A nanobody against a CYTH domain-containing protein

A phenylalanine sits on a loop of our target, a CYTH domain-containing protein, offering a binder its aromatic ring. Elsewhere in the site, strands carry valines and isoleucines among a few charged side chains. All the structures here are computed, and so are the outcomes, which come from assessing modelled interfaces rather than from measurement.

The target reads: MTELSSDTAQQTLLQLYCREQTDQPLISRANLDIELYDSEAFLAWRETKRDFVIRDIESRVWVKSCPAGYITEVHFKADGTLTEYRLFDRFKTVGRWQLKDGLLHAEITKGDNRYEFAVVARADLNIHSAVEYKNGELHSYLKLVQAER

The starting nanobody reads: QVQLQESGGGLVQAGGSLRLSCAASGRTFSIIIMGWFRKAPGKEREFVAAIFLGDDSTYYADSVKGRFAFSRDNAKNTVYLQMNSLKPEDTAVYYCVAILFLRDAGGKKKVYLYWGQGTQVTVSS

Modelled complex:
């Protein structure tokens, strides 16, 4: 039996699996079917992913997008900060990031709202995906494209 | 530079279908994402669908999922949006968009965004 003890990473992987393989809406943590962790389909999907390392993340430009239509240019800096520019009007926001359990974790504060997301790397392409929370509530499925060097 | 030409809009009855096309020309090999946005009177511009050119994966706004399908023809640098089961609330000007990574004059990679002129879709009840 493989029980993944890193709750956040395991929940993020299963949320993305369900969203990407079945085209279902994102599923809240409370509603996840943990038996999928052992399924052949999940394991095959997971093999398409990899862990980030720091050099994957820094010194590159990224595009982040969501189905609500927010498209942003993102820069993850070596000091653990990030800057984000909305592509249509260059509205700037700032945040912080860290690498934890192979996932890129980020948080952005905008006014009274706190956005947090965890990015899972794809093994063979610079197209990655994330689960985003707004003020602790499940919010959005994200896709992120990173530029080469 | 990239130029985008939309076509395929028009008037259709509720429940009907239309197929939008967007043909890209210019520096098309640098495009990483193509997408569709729409703008209805009195509403903010709304994301509709995107295709990621690296792997042809797609995703859709919740309001169109299951009804709209994105595809492309690599030989023609053209993407398509098949719109089925159309509703009056789908009425809008639909804009094609392309997003690129390009180096600026200083050699620094930047993100560039190009828009088409738009094509009107009208769904009558």
């Amino acid at each position: 039996m493989t029980e993944l003890s890193s709750d956040t990473a395991q929940q993020t992987l299963l949320q993305l699996y369900c969203r990407e393989q079945t085209d279902q809406p994102l599923i809240s943590r409370a509603n996840l079917d943990i038996e999928l962790y052992d399924s052949e389909a999940f394991l095959a999907w997971r093999e398409t992913k990899r862990d980030f390392v720091i050099r994957d993340i820094e010194s590159r430009v990224w595009v982040k997008s969501c189905p609500a239509g927010y498209i942003t240019e993102v820069h993850f800096k070596a000091d653990g900060t990030l800057t984000e520019y909305r592509l249509f009007d260059r509205f700037k926001t700032v945040g912080r990031w860290q690498l934890k359990d192979g996932l890129l974790h980020a948080e952005i504060t905008k006014g009274d709202n706190r956005y947090e997301f965890a990015v899972v790397a794809r093994a063979d392409l610079n197209i990655h995906s994330a689960v985003e929370y707004k003020n602790g509530e499940l919010h959005s499925y994200l896709k992120l494209v990173q530029a080469e060097r | 530079q990239v130029q985008l030409q939309e076509s395929g809009g028009g008037l259709v009855q509720a429940g009907g279908s239309l197929r939008l096309s967007c043909a890209a020309s210019g520096r098309t090999f640098s495009i990483i994402i193509m997408g569709w946005f729409r703008k209805a009177p009195g509403k903010e511009r709304e994301f509709v669908a995107a295709i990621f050119l690296g792997d042809d994966s797609t995703y859709y706004a919740d309001s169109v999922k299951g009804r709209f399908a994105f595809s492309r023809d690599n030989a023609k640098n053209t993407v398509y949006l098949q719109m089925n089961s159309l509703k009056p609330e789908d009425t809008a000007v639909y804009y094609c968009v392309a997003i690129l990574f390009l180096r600026d004059a200083g050699g620094k990679k930047k993100v560039y965004l190009y828009w088409g002129q738009g094509t009107q879709v009208t769904v009558s009840s």

Numbering runs sequentially along each chain, with no antibody scheme. That phenylalanine is the target's Phe88, and the nanobody meets it with framework Phe37 and Trp115 and with CDR3 Leu113. Each round makes substitutions in the best nanobody so far, the parent, and is compared with it.

1. We begin in CDR2 with p.Gly54Glu and p.Tyr59Gly. Gly54 grazes the target's Leu125 and Ile127, while Tyr59 hydrogen-bonds to the backbone of Ser65 and lies across Cys66, Pro67 and Lys143. The pair is predicted to be harmless but no help, so the parent stays. Gly59 has no lasting contact, and Glu54 settles against Leu125 and Ile127, perhaps offsetting the lost ring.

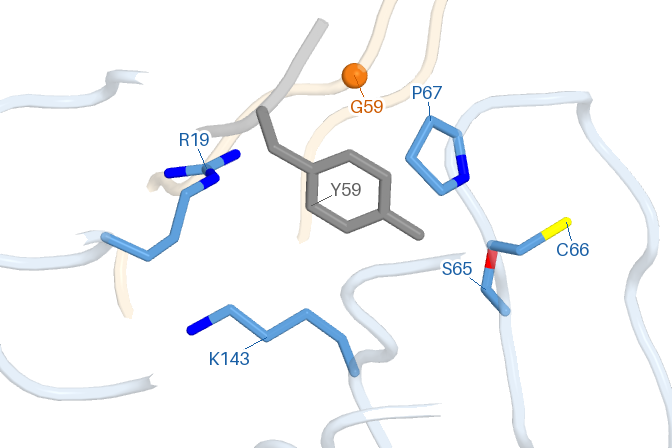
The p.Tyr59Gly site near the target's Ser65, Pro67 and Lys143, with the old side chain gray, the new one orange and target residues blue. Only one of the repeated predictions is pictured each time, with dashes for its possible hydrogen bonds; the description keeps to bonds found in a majority of the models.

2. Next come p.Phe52Ile in CDR2 and p.Phe101Asp in CDR3. Phe52 covers the target's Ile127, Lys143 and Val145; Phe101 spans Val61, Val63 and Val145 through Ala147. This variant ranks far lower and is dropped. Ile52 keeps the same partners, but Asp101 leaves the valines, touching Ala147 and hydrogen-bonding to the backbone of Glu148. A small, charged group is probably poor cover for that hydrophobic patch.

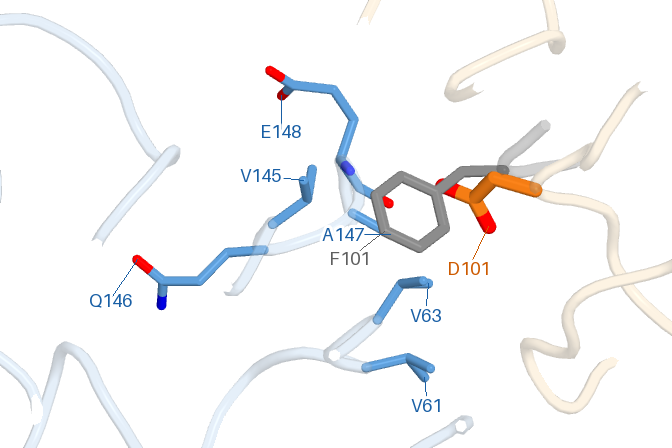
The p.Phe101Asp substitution beside the target's Val61, Val63, Val145 and Ala147.

3. In CDR2 we try p.Asp55Glu and p.Thr58Asp. Asp55 forms a salt bridge with the target's Arg122 and touches Ile127; Thr58 has no regular partner. The change is predicted to impair binding, and we keep the parent. Glu55 bridges to both Arg122 and Lys143, Asp58 stays free, and the binder's Ile32 loses the target's Val145. These contacts offer no clear explanation.

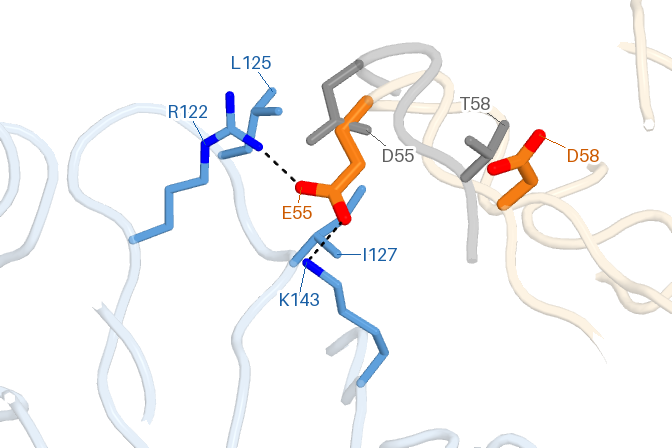
The p.Asp55Glu and p.Thr58Asp substitutions, with the target's Arg122, Ile127 and Lys143.

4. This round combines p.Phe52Gly, p.Gly54Thr and p.Phe101Tyr. Both phenylalanines reach the target's Val145, and Gly54 skims Leu125 and Ile127. The result ranks far lower and is discarded. The model cannot place this nanobody reliably, so we have no new contacts to read. Stripping the side chain from position 52 may cost too much, though any of the three could contribute.

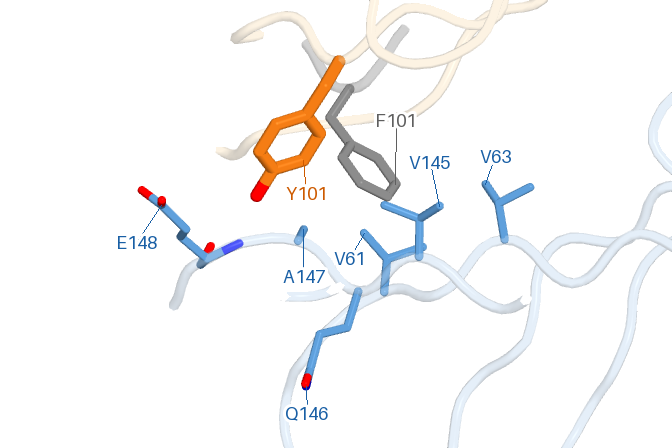
The p.Phe101Tyr substitution near the target's Val63 and Val145, with the variant laid onto the parent's pose.

5. Now we take p.Phe52Glu with p.Phe101Leu, replacing the rings over the target's Ile127 and Val63, either side of Val145. Predicted binding suffers greatly, and the parent stands. Glu52 hydrogen-bonds to the target's Ser65 but gives up the old contacts, and Leu101 holds only Ala147. Being hydrophobic may not be enough at 101 without a ring's reach.

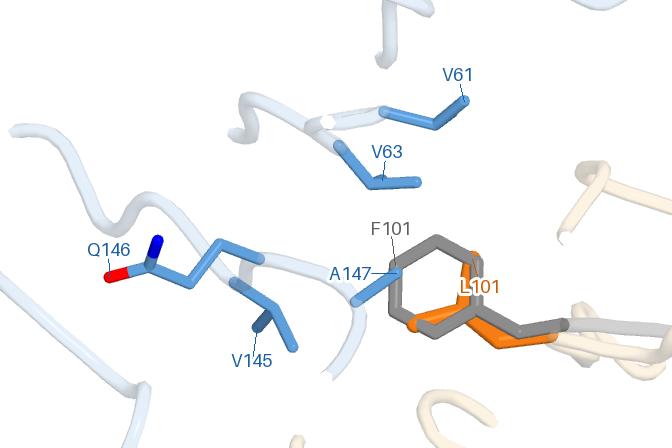
The p.Phe101Leu substitution beside the target's Val61, Val63, Val145 and Ala147.

6. Here p.Phe52Glu comes with p.Ile32Met and p.Ile33Phe in CDR1. All three original residues touch the target's Val145, and Ile32 also meets Val63. The combination is predicted to be very harmful and is set aside. Met32 keeps both valines, Phe33 shifts to Val63 and Ser65, and Glu52 only brushes the phenylalanine's former partners. Glutamate, shared with round 5, seems ill suited to this largely nonpolar spot.

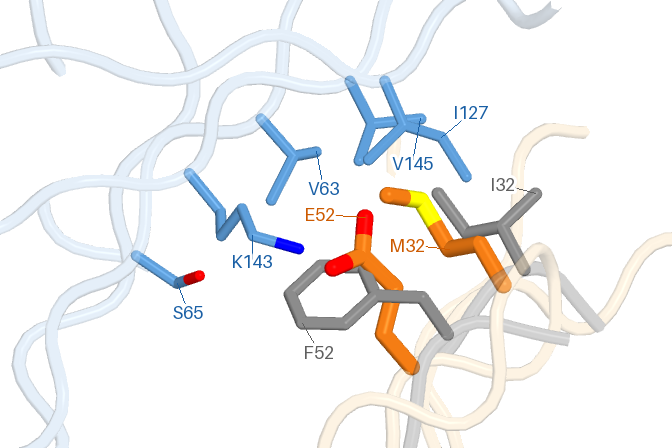
The p.Phe52Glu and p.Ile32Met substitutions, with the target's Val63, Ile127, Lys143 and Val145.

7. We turn to p.Thr58Glu and, in CDR3, p.Lys109Ala and p.Leu113Arg. Thr58 is free, Lys109 hydrogen-bonds to the backbone of the target's Glu148, and Leu113 rests against Phe88. The ranking hardly moves, so the parent remains. Glu58 finds no partner and Ala109 makes only glancing contact. Arg113 bonds to the backbone of the target's Leu87 but approaches the like-charged Arg90, so gains and losses may cancel.

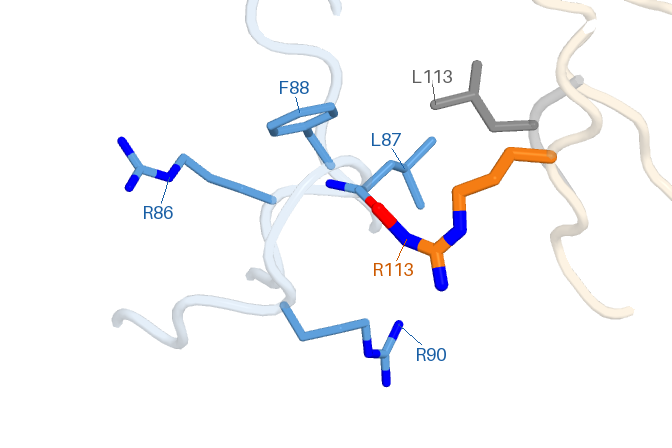
The p.Leu113Arg substitution among the target's Leu87, Phe88 and Arg90.

8. The substitutions are p.Lys109Leu and p.Leu113Ala, at the positions that meet the target's Glu148 backbone and Phe88. This design ranks higher and becomes the parent. Leu109 lightly touches Val61, Ala147 and Glu148, Ala113 still reaches Phe88, and the binder's Phe101 adds the target's Trp62. The lysine's hydrogen bond looks dispensable, and CDR3 may now sit more snugly, though neither substitution can claim the credit alone.

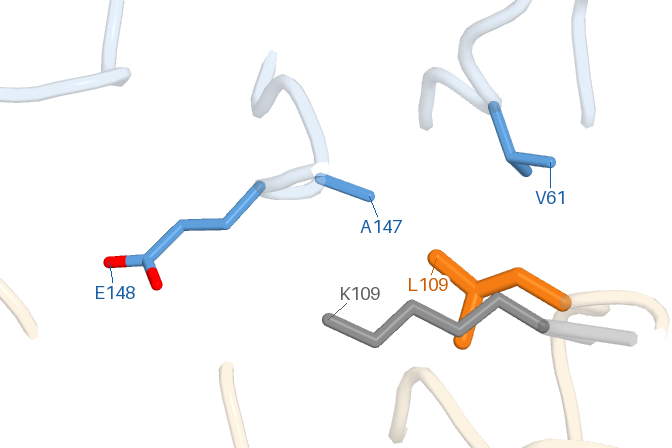
The p.Lys109Leu substitution near the target's Val61, Ala147 and Glu148.

9. Next are p.Gly54Tyr, p.Tyr59Gln and, in CDR3, p.Val111Phe. Gly54 is at the fringe of the target's Ile127, Tyr59 stretches from Ser65 to Tyr141 and Lys143, and Val111 contacts Val63, Glu73 and Leu87. The variant ranks lower and goes no further. Tyr54 gains contacts, Gln59 hydrogen-bonds to Ser65 and the Tyr141 backbone, and Phe111 keeps the same neighbours. But the binder's Ile32 loses the target's Val63 and Val145, suggesting that added bulk displaces CDR1.

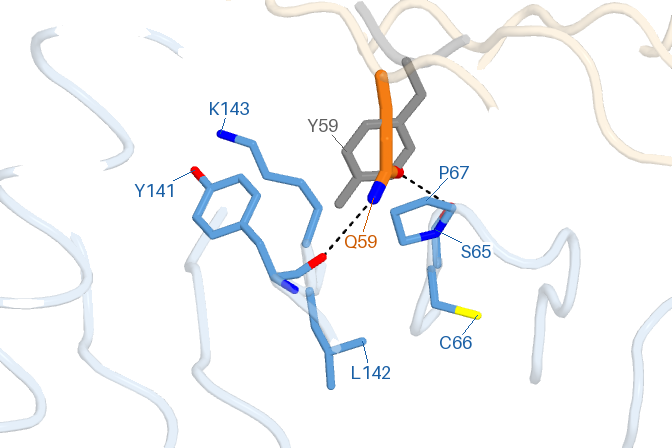
The p.Tyr59Gln substitution with the target's Ser65, Pro67, Tyr141 and Lys143.

10. In CDR2 we make p.Phe52His and p.Asp56Gly. Phe52 here lies against the target's Lys143 and Val145, while Asp56 has no stable contact. The pair is predicted to improve binding, and we carry both forward. His52 hydrogen-bonds to Ser65 while touching Ile127 and Lys143, plausibly supplying both a ring and a polar group. Gly56 touches nothing, but could help the loop turn.

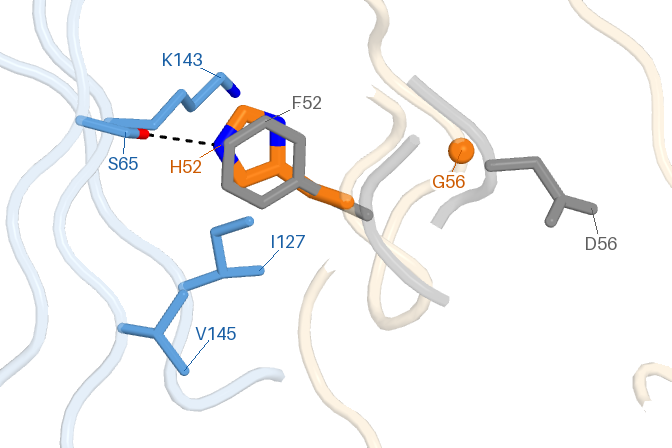
The p.Phe52His and p.Asp56Gly substitutions, with the target's Ser65, Ile127, Lys143 and Val145.

11. This round brings p.Ile32Phe, p.Leu109Pro and p.Val111Gly. Ile32 sits on the target's Val63 and Val145, Leu109 on Ala147, and Val111 on Val63, Glu73 and Leu87. Together they are predicted to be harmful, so the parent holds. Phe32 keeps both valines and Pro109 adds Val61, but Gly111 offers only a backbone hydrogen bond to Glu73. Losing the valine's nonpolar cover is one likely cost.

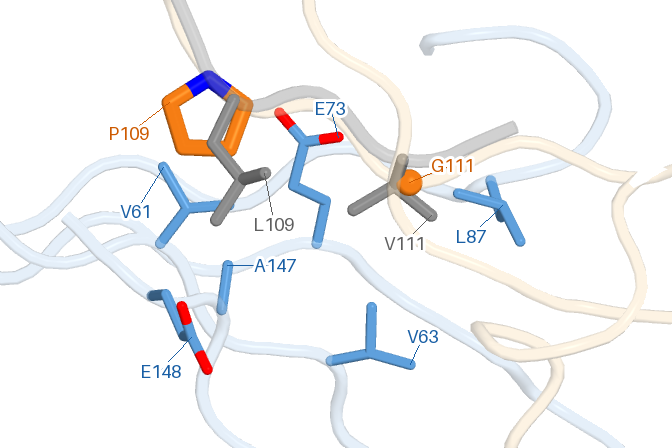
The p.Val111Gly and p.Leu109Pro substitutions near the target's Val61, Val63, Glu73 and Leu87.

12. We now try p.Met34Val in CDR1, with p.Ala105Pro and p.Ala113Asp in CDR3. Only Ala113 consistently touches the target, at Phe88. The trio ranks higher, giving us a new parent. Asp113 stays against Phe88, and Val34 and Pro105 remain out of contact. The binder's Ile99 gains the target's Phe88, and its Leu109 gains Val61. Proline might steady CDR3, but the cause is unresolved.

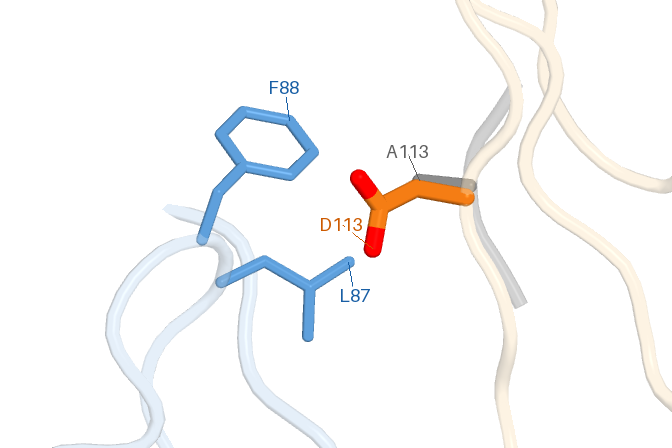
The p.Ala113Asp substitution beside the target's Leu87 and Phe88.

13. Then come p.Gly54Ala and p.Leu109Arg. Gly54 grazes the target's Leu125 and Ile127, and Leu109 leans on Val61. Predicted binding is essentially unchanged, and we keep the parent. Ala54 meets Ile127, while Arg109 touches Val61 and Ala147 and hydrogen-bonds to the Glu148 backbone. Position 109 appears to accept quite different chemistries.

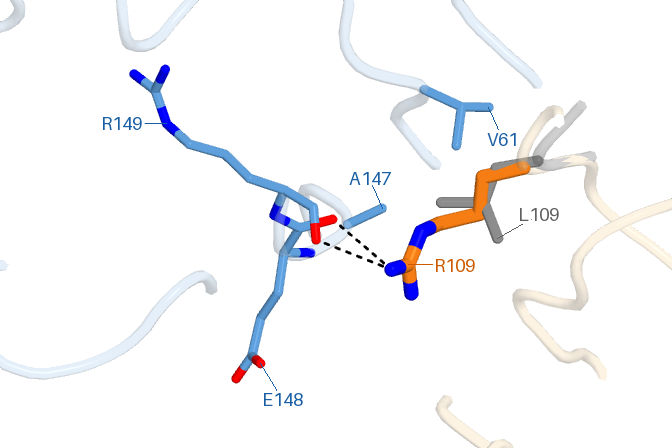
The p.Leu109Arg substitution with the target's Val61, Ala147 and Glu148.

14. Here we combine p.Asp55Phe, p.Tyr59Leu and, in CDR3, p.Arg103Tyr. Asp55 pairs with the target's Arg122 and Lys143, Tyr59 hydrogen-bonds to the Ser65 and Lys143 backbones, and Arg103 bonds to the Arg149 backbone. The design ranks far lower and is dropped. No trustworthy binding geometry emerges. Removing these polar links together may be too much, and round 1 cautions against blaming the loss of Tyr59 alone.

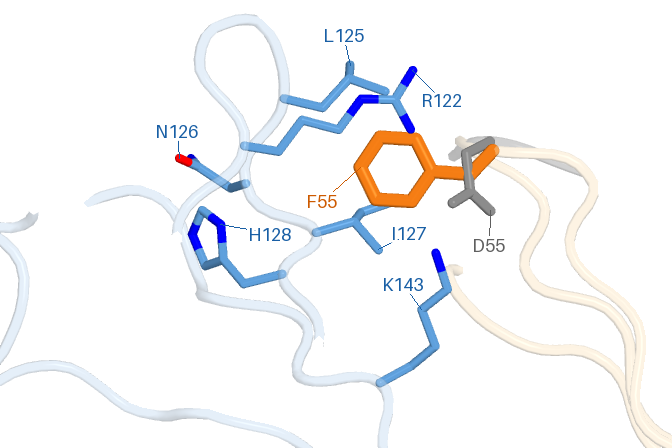
The p.Asp55Phe substitution near the target's Arg122, Ile127 and Lys143, with the variant laid onto the parent's pose.

15. The next pair is p.His52Pro and p.Asp113Asn. His52 bonds to the target's Ser65 and lies against Lys143; Asp113 touches Phe88. The change is predicted to impair binding severely, and the parent stays. Asn113 retains Phe88, but Pro52 merely skims Val145, and the binder's Tyr59 loses its bond to the target's Ser65. Proline probably both vacates the site and distorts CDR2.

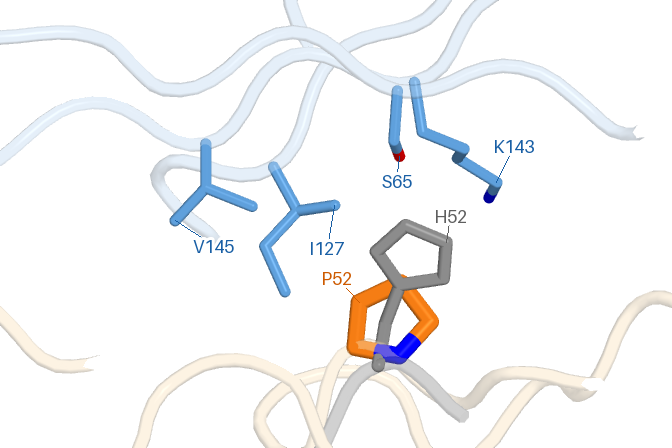
The p.His52Pro substitution with the target's Ser65, Lys143 and Val145.

16. We test p.Ile32Asn, p.Val111Leu and p.Asp113Leu. Ile32 covers the target's Val63 and Val145, Val111 meets Val63, Glu73 and Leu87, and Asp113 meets Phe88. This set ranks lower and is not kept. Asn32 scarcely reaches Val145, Leu111 loses Leu87, and Leu113 moves onto it. The binder's Val97 and Ile99 also let go of the target's Phe88, so thinner cover on both hydrophobic patches may be responsible.

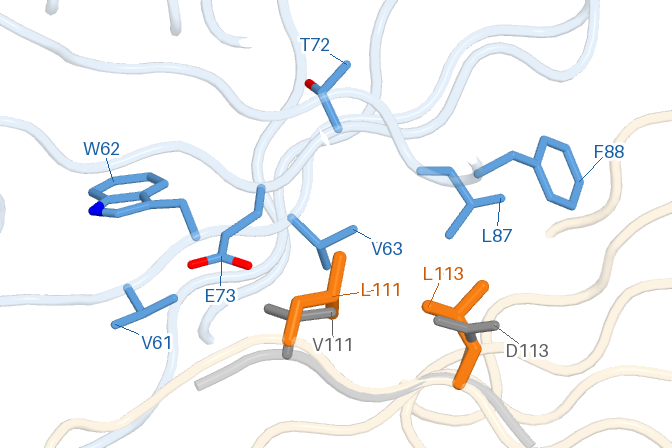
The p.Val111Leu and p.Asp113Leu substitutions among the target's Val63, Glu73, Leu87 and Phe88.

17. Now consider p.Asp55Val and p.Asp113Glu. Asp55 bridges to the target's Arg122 and Lys143 beside Ile127, and Asp113 rests on Phe88. The pair is predicted to be very harmful, leaving the parent in place. Val55 keeps Ile127 but cannot form salt bridges, and Glu113 only grazes Leu87 and Phe88. As in round 14, the missing carboxylate at 55 is a likely cause.

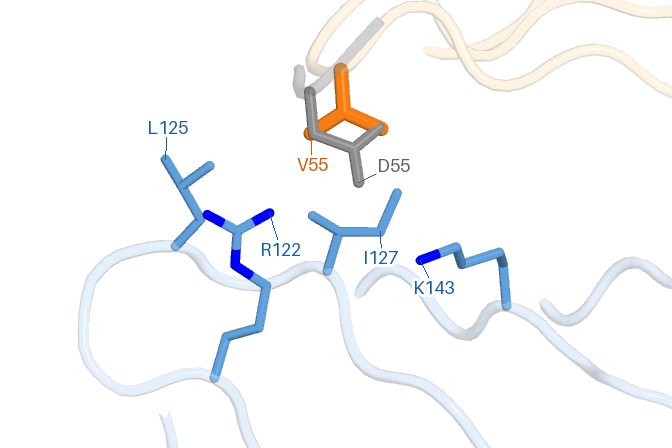
The p.Asp55Val substitution with the target's Arg122, Ile127 and Lys143.

The best design overall is the one from round 12. It carries p.Met34Val, p.Phe52His, p.Asp56Gly, p.Ala105Pro, p.Lys109Leu and p.Leu113Asp, and ranks far higher than the start, with a confidently predicted interface.

Its sequence is: QVQLQESGGGLVQAGGSLRLSCAASGRTFSIIIVGWFRKAPGKEREFVAAIHLGDGSTYYADSVKGRFAFSRDNAKNTVYLQMNSLKPEDTAVYYCVAILFLRDPGGKLKVYDYWGQGTQVTVSS

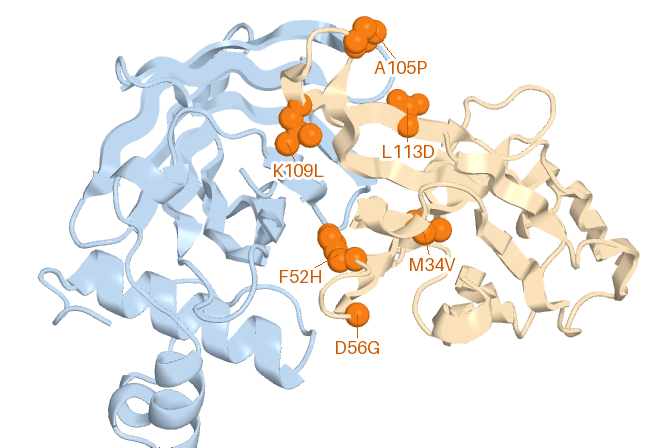
The final complex, with the target pale blue, the binder pale orange and side chains that differ from the start as orange spheres.

So what does this target want? Since substitutions always come in groups, our preferences for single positions are inferences. The predictions favor hydrophobic cover for the target's Val61, Val63 and Val145, supplied by the binder's Phe101, Ile32 and Val111. They also favor enclosing the target's Phe88 with the binder's Phe37, Val97, Ile99 and Trp115, joined by a compact residue such as aspartate or alanine at 113.

In CDR2, they favor a ring at 52, ideally a histidine that can bond to the target's Ser65, and aspartate at 55 facing Arg122 and Lys143. The binder's Tyr59 makes broad contact, though its loss is tolerated once, and position 109 is permissive. On this computed evidence, avoid glutamate, glycine or proline at 52, a hydrophobic residue at 55, shrinking the side chain at 101, and trading nonpolar cover at 32 or 111 for polarity or empty space.